An arginine on a loop of the corrinoid adenosyltransferase BtuR/CobO/CobP marks this target site, where it meets both the first and fourth helices of a 79-residue minibinder.

Target sequence: MGLVLLYTGDGKGKTTAALGLVLRAVGHGYRVVIAHLMKTLIYRGEYVGEYLAIKKFLGDYVDIYSLDPDQHLTPRDVLRAALDRAREVKPFLLILDEVNNAVANGYLTADEVINGIRSLPPEVNVVLTGRDAPREFMEIADLITIMESRKHYFDRGIVGVRGLEW

Starting binder: MDLFEEAMAVLEEAVRRSGLGEEVLERLREKLREAFETGDFSAIIEEVRAQFDDAEWYYLKAQLKGYESEVRAERRRRQ

Folding the sequences together gives this model.
Amino acid sequence: MGLVLLYTGDGKGKTTAALGLVLRAVGHGYRVVIAHLMKTLIYRGEYVGEYLAIKKFLGDYVDIYSLDPDQHLTPRDVLRAALDRAREVKPFLLILDEVNNAVANGYLTADEVINGIRSLPPEVNVVLTGRDAPREFMEIADLITIMESRKHYFDRGIVGVRGLEW
Amino acid sequence: MDLFEEAMAVLEEAVRRSGLGEEVLERLREKLREAFETGDFSAIIEEVRAQFDDAEWYYLKAQLKGYESEVRAERRRRQ
């Protein structure tokens, strides 16, 4: 594995920052593998905007894995699929989205995640996102960004804004 | 379609995918109605965990958390 980037904290923006790296990496012609361990690509019956953009504009560069009821995928299944794909195609960037929460909630162990990404070729950089990053992830990270919530429009009863949140 | 009917449609599809019966569907409907009334989805999430396998539960939990956020935001607007 190459560099490990850790995005954590209670603030909005962790997944969005990782998606910004997708745009940058693909712009240089690099491949990306994305795993969403604790969420689907559907919000209120519609595909999320980043999935639509990837399929429409970036499809040859990006592989996406997420929870999918038709394929009966658990977080561990999603992780395994993404790691297997990363070993096969040796992407520039592997994003494990919400992996921090998956470990914090006990759905995965920190060791199985760390062992999986350490098995990857040196050209593969890894992004770990989510609240409550386990200490083991803090220890292996080369970059740590903590997103702090200072103000949120939920306080005004606003949530689920199309284009900002999905 | 209103938000309750959207969330209920997700549960109906899951019941059909899993081969579960009308008695399970009616129990889910009752718990979802209670969740919408209170803004607390913990009981419906636990019921889904009891009725479905792990893979289905992870998917349904993710969907239900989205509806919980919508319901809680609506309740805050009414304050």

All structures and outcomes here are computed, and none has been confirmed by experiment. Each replacement is made in the running best, initially the starting binder.

## Step 1: Ser69

What follows from changing serine 69 to arginine in helix 4?

Predicted affinity increases, and Arg69 is kept. Serine only grazes target Phe154 and Val159, whereas the longer, positively charged arginine rests against Val159 and forms a salt bridge with target Glu165.

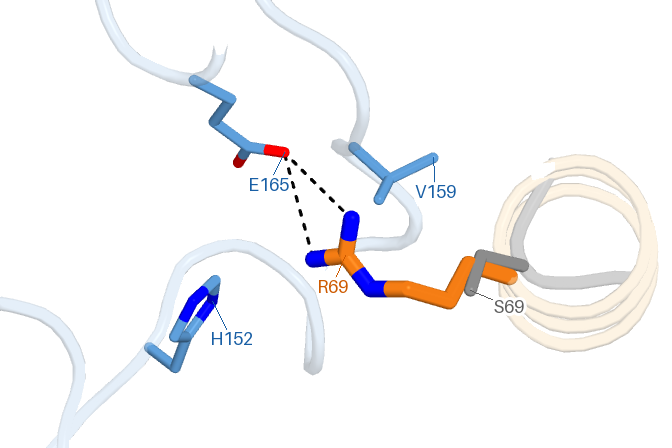
Serine 69 (gray) to arginine (orange), with target His152, Val159 and Glu165 in blue. Only one of the repeated predictions is pictured each time, with dashes for its possible hydrogen bonds; the discussion ignores those that don't recur across predictions.

## Step 2: Glu70

How does glutamate 70 to aspartate fare?

It brings a predicted loss, so Glu70 stays. Glutamate hydrogen-bonds to target Tyr43, pairs with Arg44 and touches Val159. Aspartate has the same charge but, one carbon shorter, hardly reaches them. Contacts elsewhere along helix 4 also disappear.

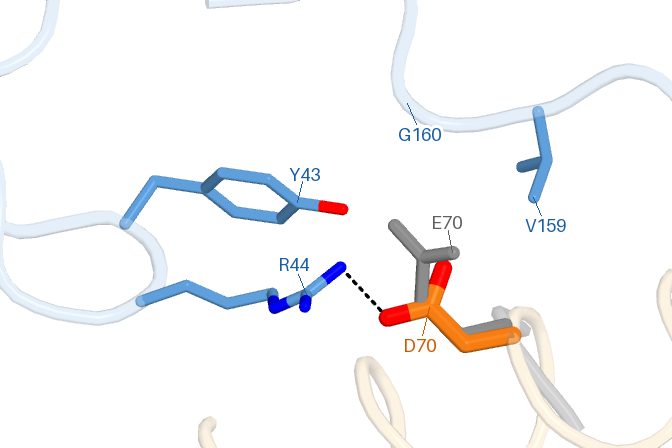
Glutamate 70 to aspartate, with target Tyr43, Arg44 and Val159.

## Step 3: Gly66

What does glycine 66 to asparagine do?

A predicted gain puts Asn66 in the running best. Glycine scarcely meets target Tyr43, while asparagine lays a side chain against it, probably filling unused space.

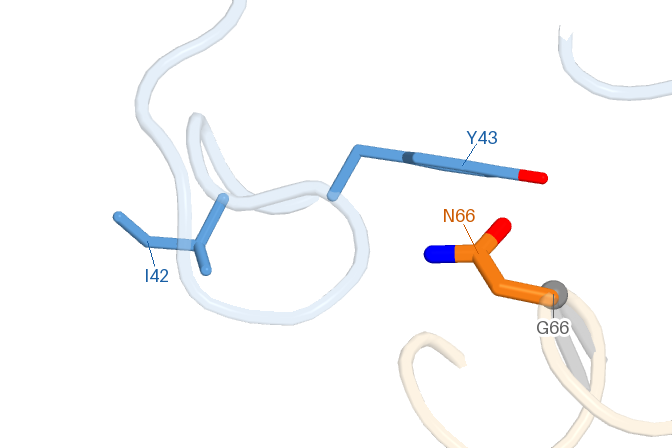
Glycine 66 to asparagine, with target Ile42 and Tyr43.

## Step 4: Tyr67

What about tyrosine 67 to phenylalanine?

Predicted affinity decreases, and Tyr67 remains. Tyrosine lies against target Arg44, which phenylalanine merely brushes, suggesting that the hydroxyl helps seat the ring beside this charged residue.

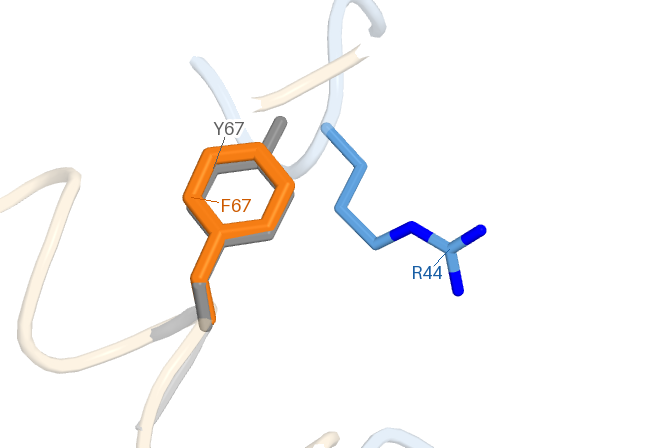
Tyrosine 67 to phenylalanine, with target Arg44.

## Step 5: Tyr58

How does the design respond to tyrosine 58 to valine?

The result is a predicted loss, leaving the running best unchanged. Valine keeps tyrosine's contacts with the target's largely hydrophobic patch of Met38, Leu67, Pro75 and Tyr107, but misses Thr74. Binder Trp57 gains a hydrogen bond to target Tyr107, while binder Gln63 loses its hydrogen bonds to the target and Ala55 leaves target Leu73.

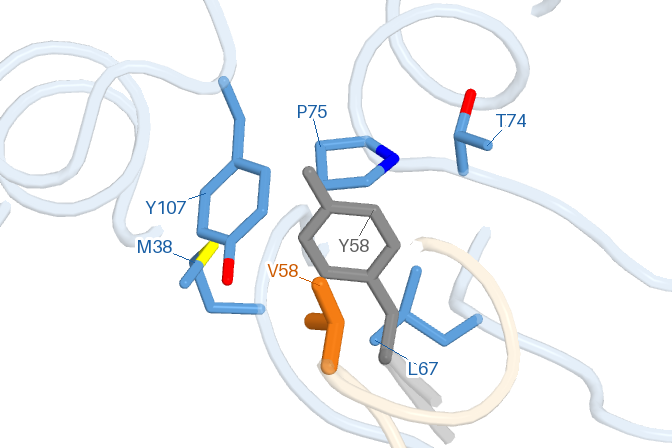
Tyrosine 58 to valine, with target Met38, Leu67, Thr74, Pro75 and Tyr107.

## Step 6: Glu70

With Asn66 now present, what does glutamate 70 to aspartate do?

Predicted affinity again decreases, so glutamate is retained. This time aspartate preserves the hydrogen bond to target Tyr43 and the salt bridge to Arg44, but loses close packing against Arg44 and Val159. Length appears to matter beyond the polar bonds.

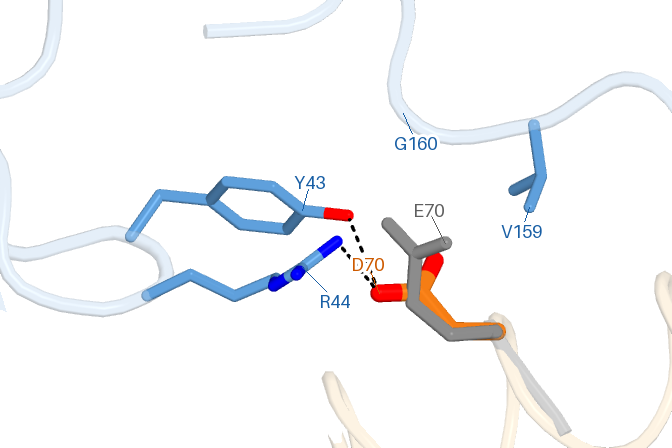
Glutamate 70 to aspartate, with target Tyr43, Arg44 and Val159.

## Step 7: Met1

What comes of methionine 1 to arginine?

Predicted affinity is essentially unchanged, and Met1 stays. At this end of the binder, neither side chain makes lasting contact with the target.

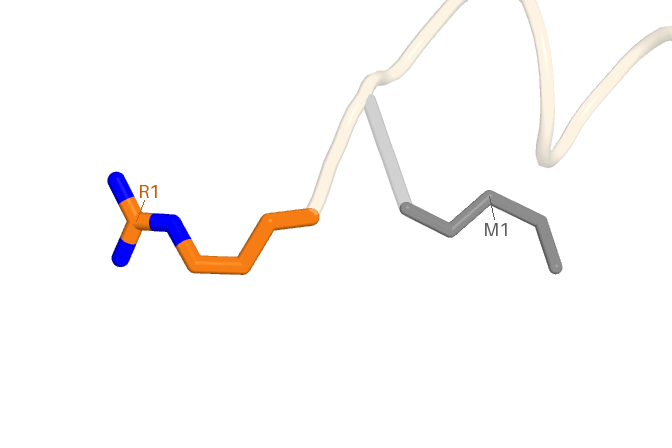
Methionine 1 to arginine, with no target residue near enough to draw.

## Step 8: Arg49, Asp54, Tyr58

What if arginine 49 to lysine, aspartate 54 to glutamate and tyrosine 58 to valine come together?

They give a predicted gain, and all are carried forward. Position 49, in helix 3, has no stable target contact either way. Asp54 only skims target Thr74, but the longer Glu54 settles against Thr74 and Tyr107. Val58 holds the hydrophobic patch, and binder Trp57 again hydrogen-bonds to target Tyr107.

Since valine alone is a predicted loss, Glu54 may compensate by covering the threonine that valine abandons, although no variant isolates its effect.

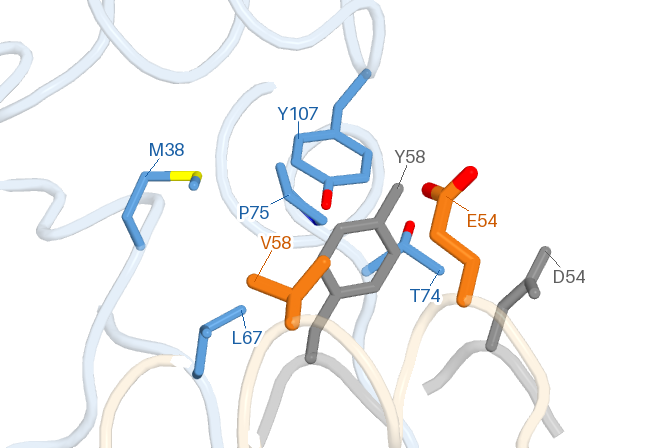
Tyrosine 58 to valine and aspartate 54 to glutamate, with target Met38, Leu67, Thr74, Pro75 and Tyr107.

## Step 9: Asp53

How does aspartate 53 to leucine turn out?

Predicted affinity decreases sharply, and the replacement is dropped. From the loop before helix 4, Asp53 hydrogen-bonds to target His72, which leucine's side chain cannot do. The variant cannot be placed reliably on the target, so this explanation is an inference.

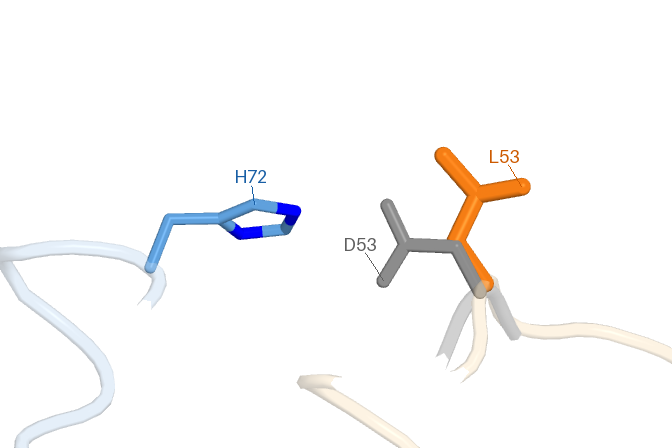
Aspartate 53 to leucine, overlaid on the earlier design's pose, with target His72.

## Step 10: Ala55

What is the effect of alanine 55 to leucine?

A large predicted loss leaves Ala55 in place. Alanine's methyl group sits against target His72. Leucine may be too bulky there, though its modelled placement is too uncertain to tell.

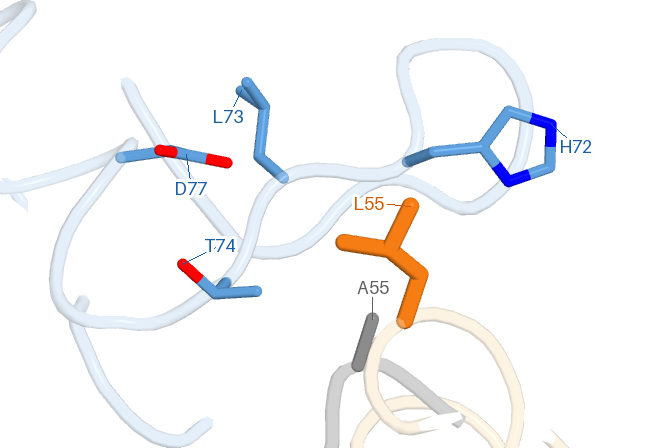
Alanine 55 to leucine, with target His72, Leu73, Thr74 and Asp77.

## Step 11: Glu54, Ala55, Glu70

What results from combining glutamate 54 to lysine, alanine 55 to glutamate and glutamate 70 to glutamine?

The predicted loss is large, and none is kept. No dependable binding arrangement emerges. The replacements reverse a charge beside target Thr74 and Tyr107, add bulk beside His72 and remove the charge paired with Arg44. Any of these could contribute.

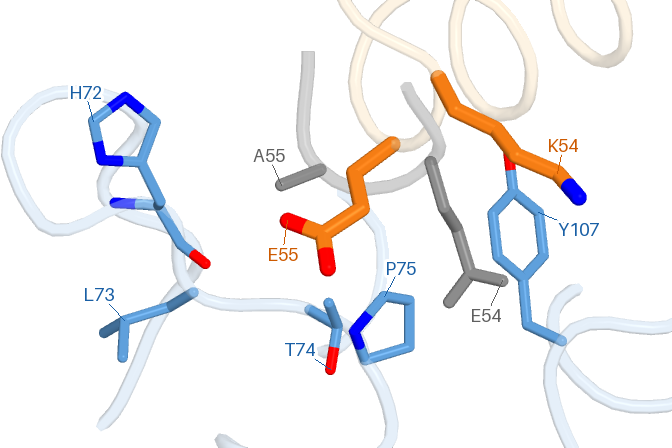
Alanine 55 to glutamate and glutamate 54 to lysine, with target His72, Thr74 and Tyr107.

## Step 12: Asp53, Val58, Ala73

How do aspartate 53 to serine, valine 58 to tyrosine and alanine 73 to tyrosine fare together?

Predicted affinity decreases steeply, so the running best stands. Ser53 lacks the hydrogen bond to target His72, Tyr58 trades target Met38 for Thr74, and Tyr73 keeps target Gly157 and Val159 but loses Phe154. Target Tyr107 also loses its contact with binder Glu54 and its hydrogen bond to Trp57. The individual costs cannot be separated.

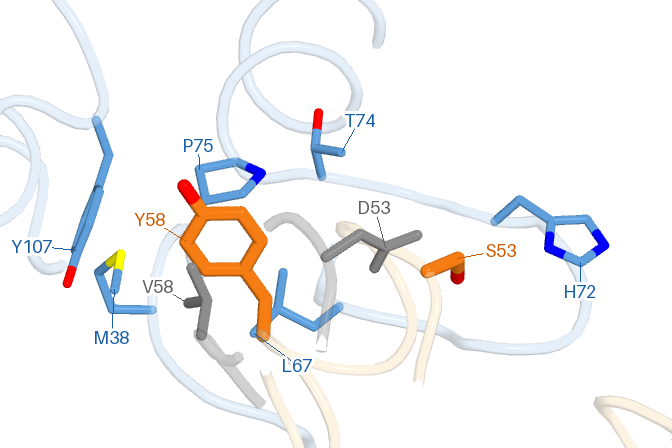
Valine 58 to tyrosine and aspartate 53 to serine, with target Met38, His72, Thr74 and Tyr107.

## Step 13: Val58

What does valine 58 to histidine do?

It causes a large predicted loss, and valine stays. Histidine still meets target Leu67, Pro75 and Tyr107 but misses Met38, and Tyr107 again loses its Glu54 contact and Trp57 hydrogen bond with the binder. A polar ring plausibly suits this hydrophobic patch poorly and unsettles its neighbours.

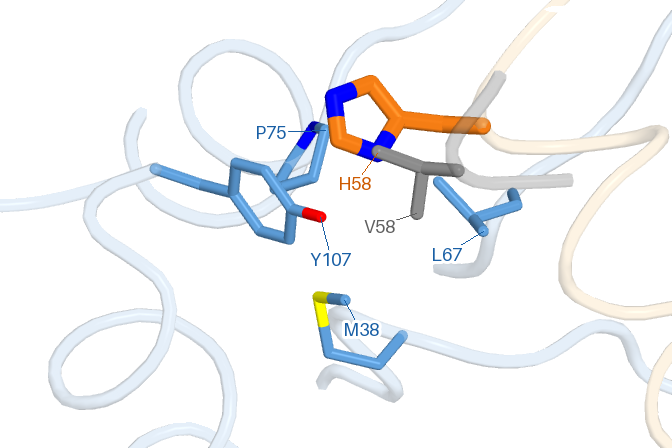
Valine 58 to histidine, with target Met38, Leu67, Pro75 and Tyr107.

## Step 14: Glu54, Asn66, Tyr67

What happens with glutamate 54 to aspartate, asparagine 66 to valine and tyrosine 67 to lysine?

Predicted affinity decreases greatly, and the set is discarded. In the running best, Glu54 touches target Thr74 and Tyr107, Asn66 meets target Tyr43, and Tyr67 meets target Arg44. Without a trustworthy model of the new complex, contacts cannot show which replacement is responsible.

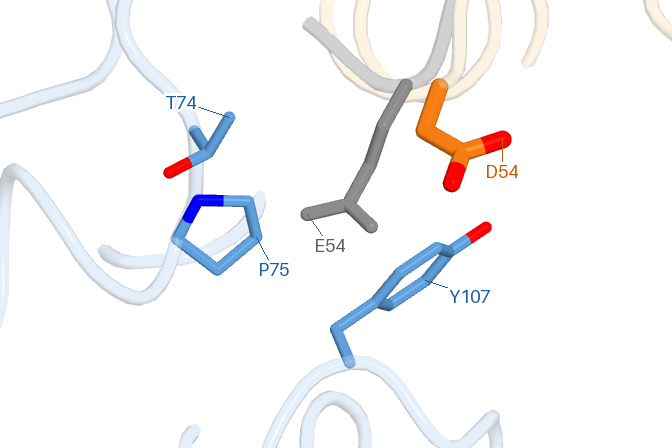
Glutamate 54 to aspartate, overlaid on the earlier design's pose, with target Thr74, Pro75 and Tyr107.

## Step 15: Arg17

What follows from arginine 17 to tryptophan in helix 1?

The outcome is a large predicted loss, so Arg17 remains. Flexible arginine leans on target Pro69, where a rigid, bulky ring may not fit. The variant's position on the target is too uncertain to confirm this.

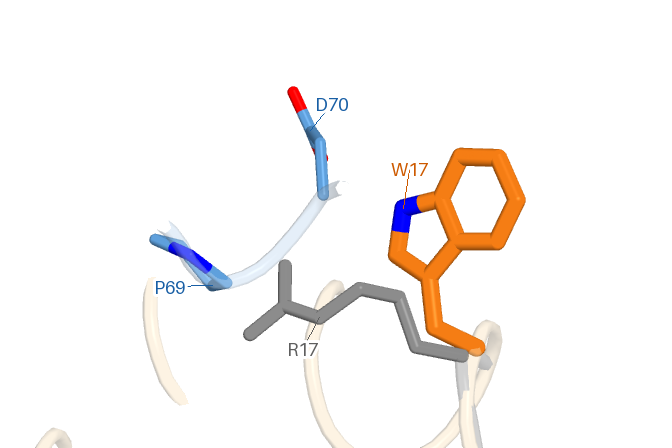
Arginine 17 to tryptophan, overlaid on the earlier design's pose, with target Pro69 and Asp70.

## What the target wants

The overall best design carries Lys49, Glu54, Val58, Asn66 and Arg69, with a confidently modelled interface and a large predicted gain over the start.

Final binder: MDLFEEAMAVLEEAVRRSGLGEEVLERLREKLREAFETGDFSAIIEEVKAQFDEAEWVYLKAQLKNYEREVRAERRRRQ

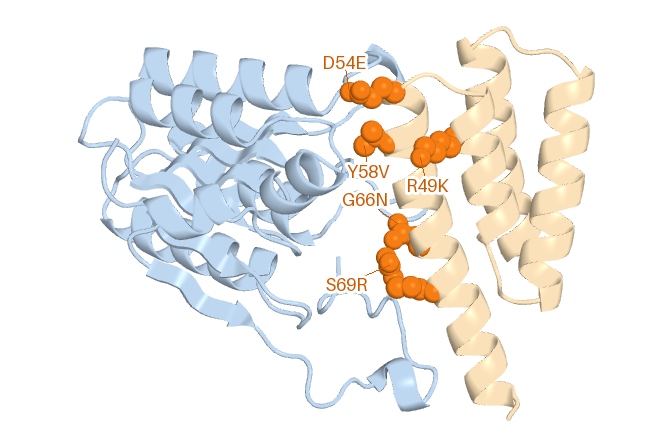
The final complex, with the target pale blue, the binder pale orange and side chains that differ from the start as orange spheres.

The predictions favor an interface carried by binder helix 4. Near its start, they favor a hydrogen-bonding Asp53 and a small Ala55 against target His72. Nonpolar Val58 suits the target's hydrophobic patch, but outperforms tyrosine only in the company of Glu54 and Lys49.

Farther along, they favor Asn66 against target Tyr43, Tyr67 with its hydroxyl by target Arg44, a long acidic Glu70 reaching both, and a long Arg69 against target Val159. The best design also retains small Ala73 beside target Phe154 and flexible Arg17 against target Pro69.

They argue against shortening binder Glu70, putting leucine at 53 or 55, placing histidine at 58, or introducing tryptophan at 17.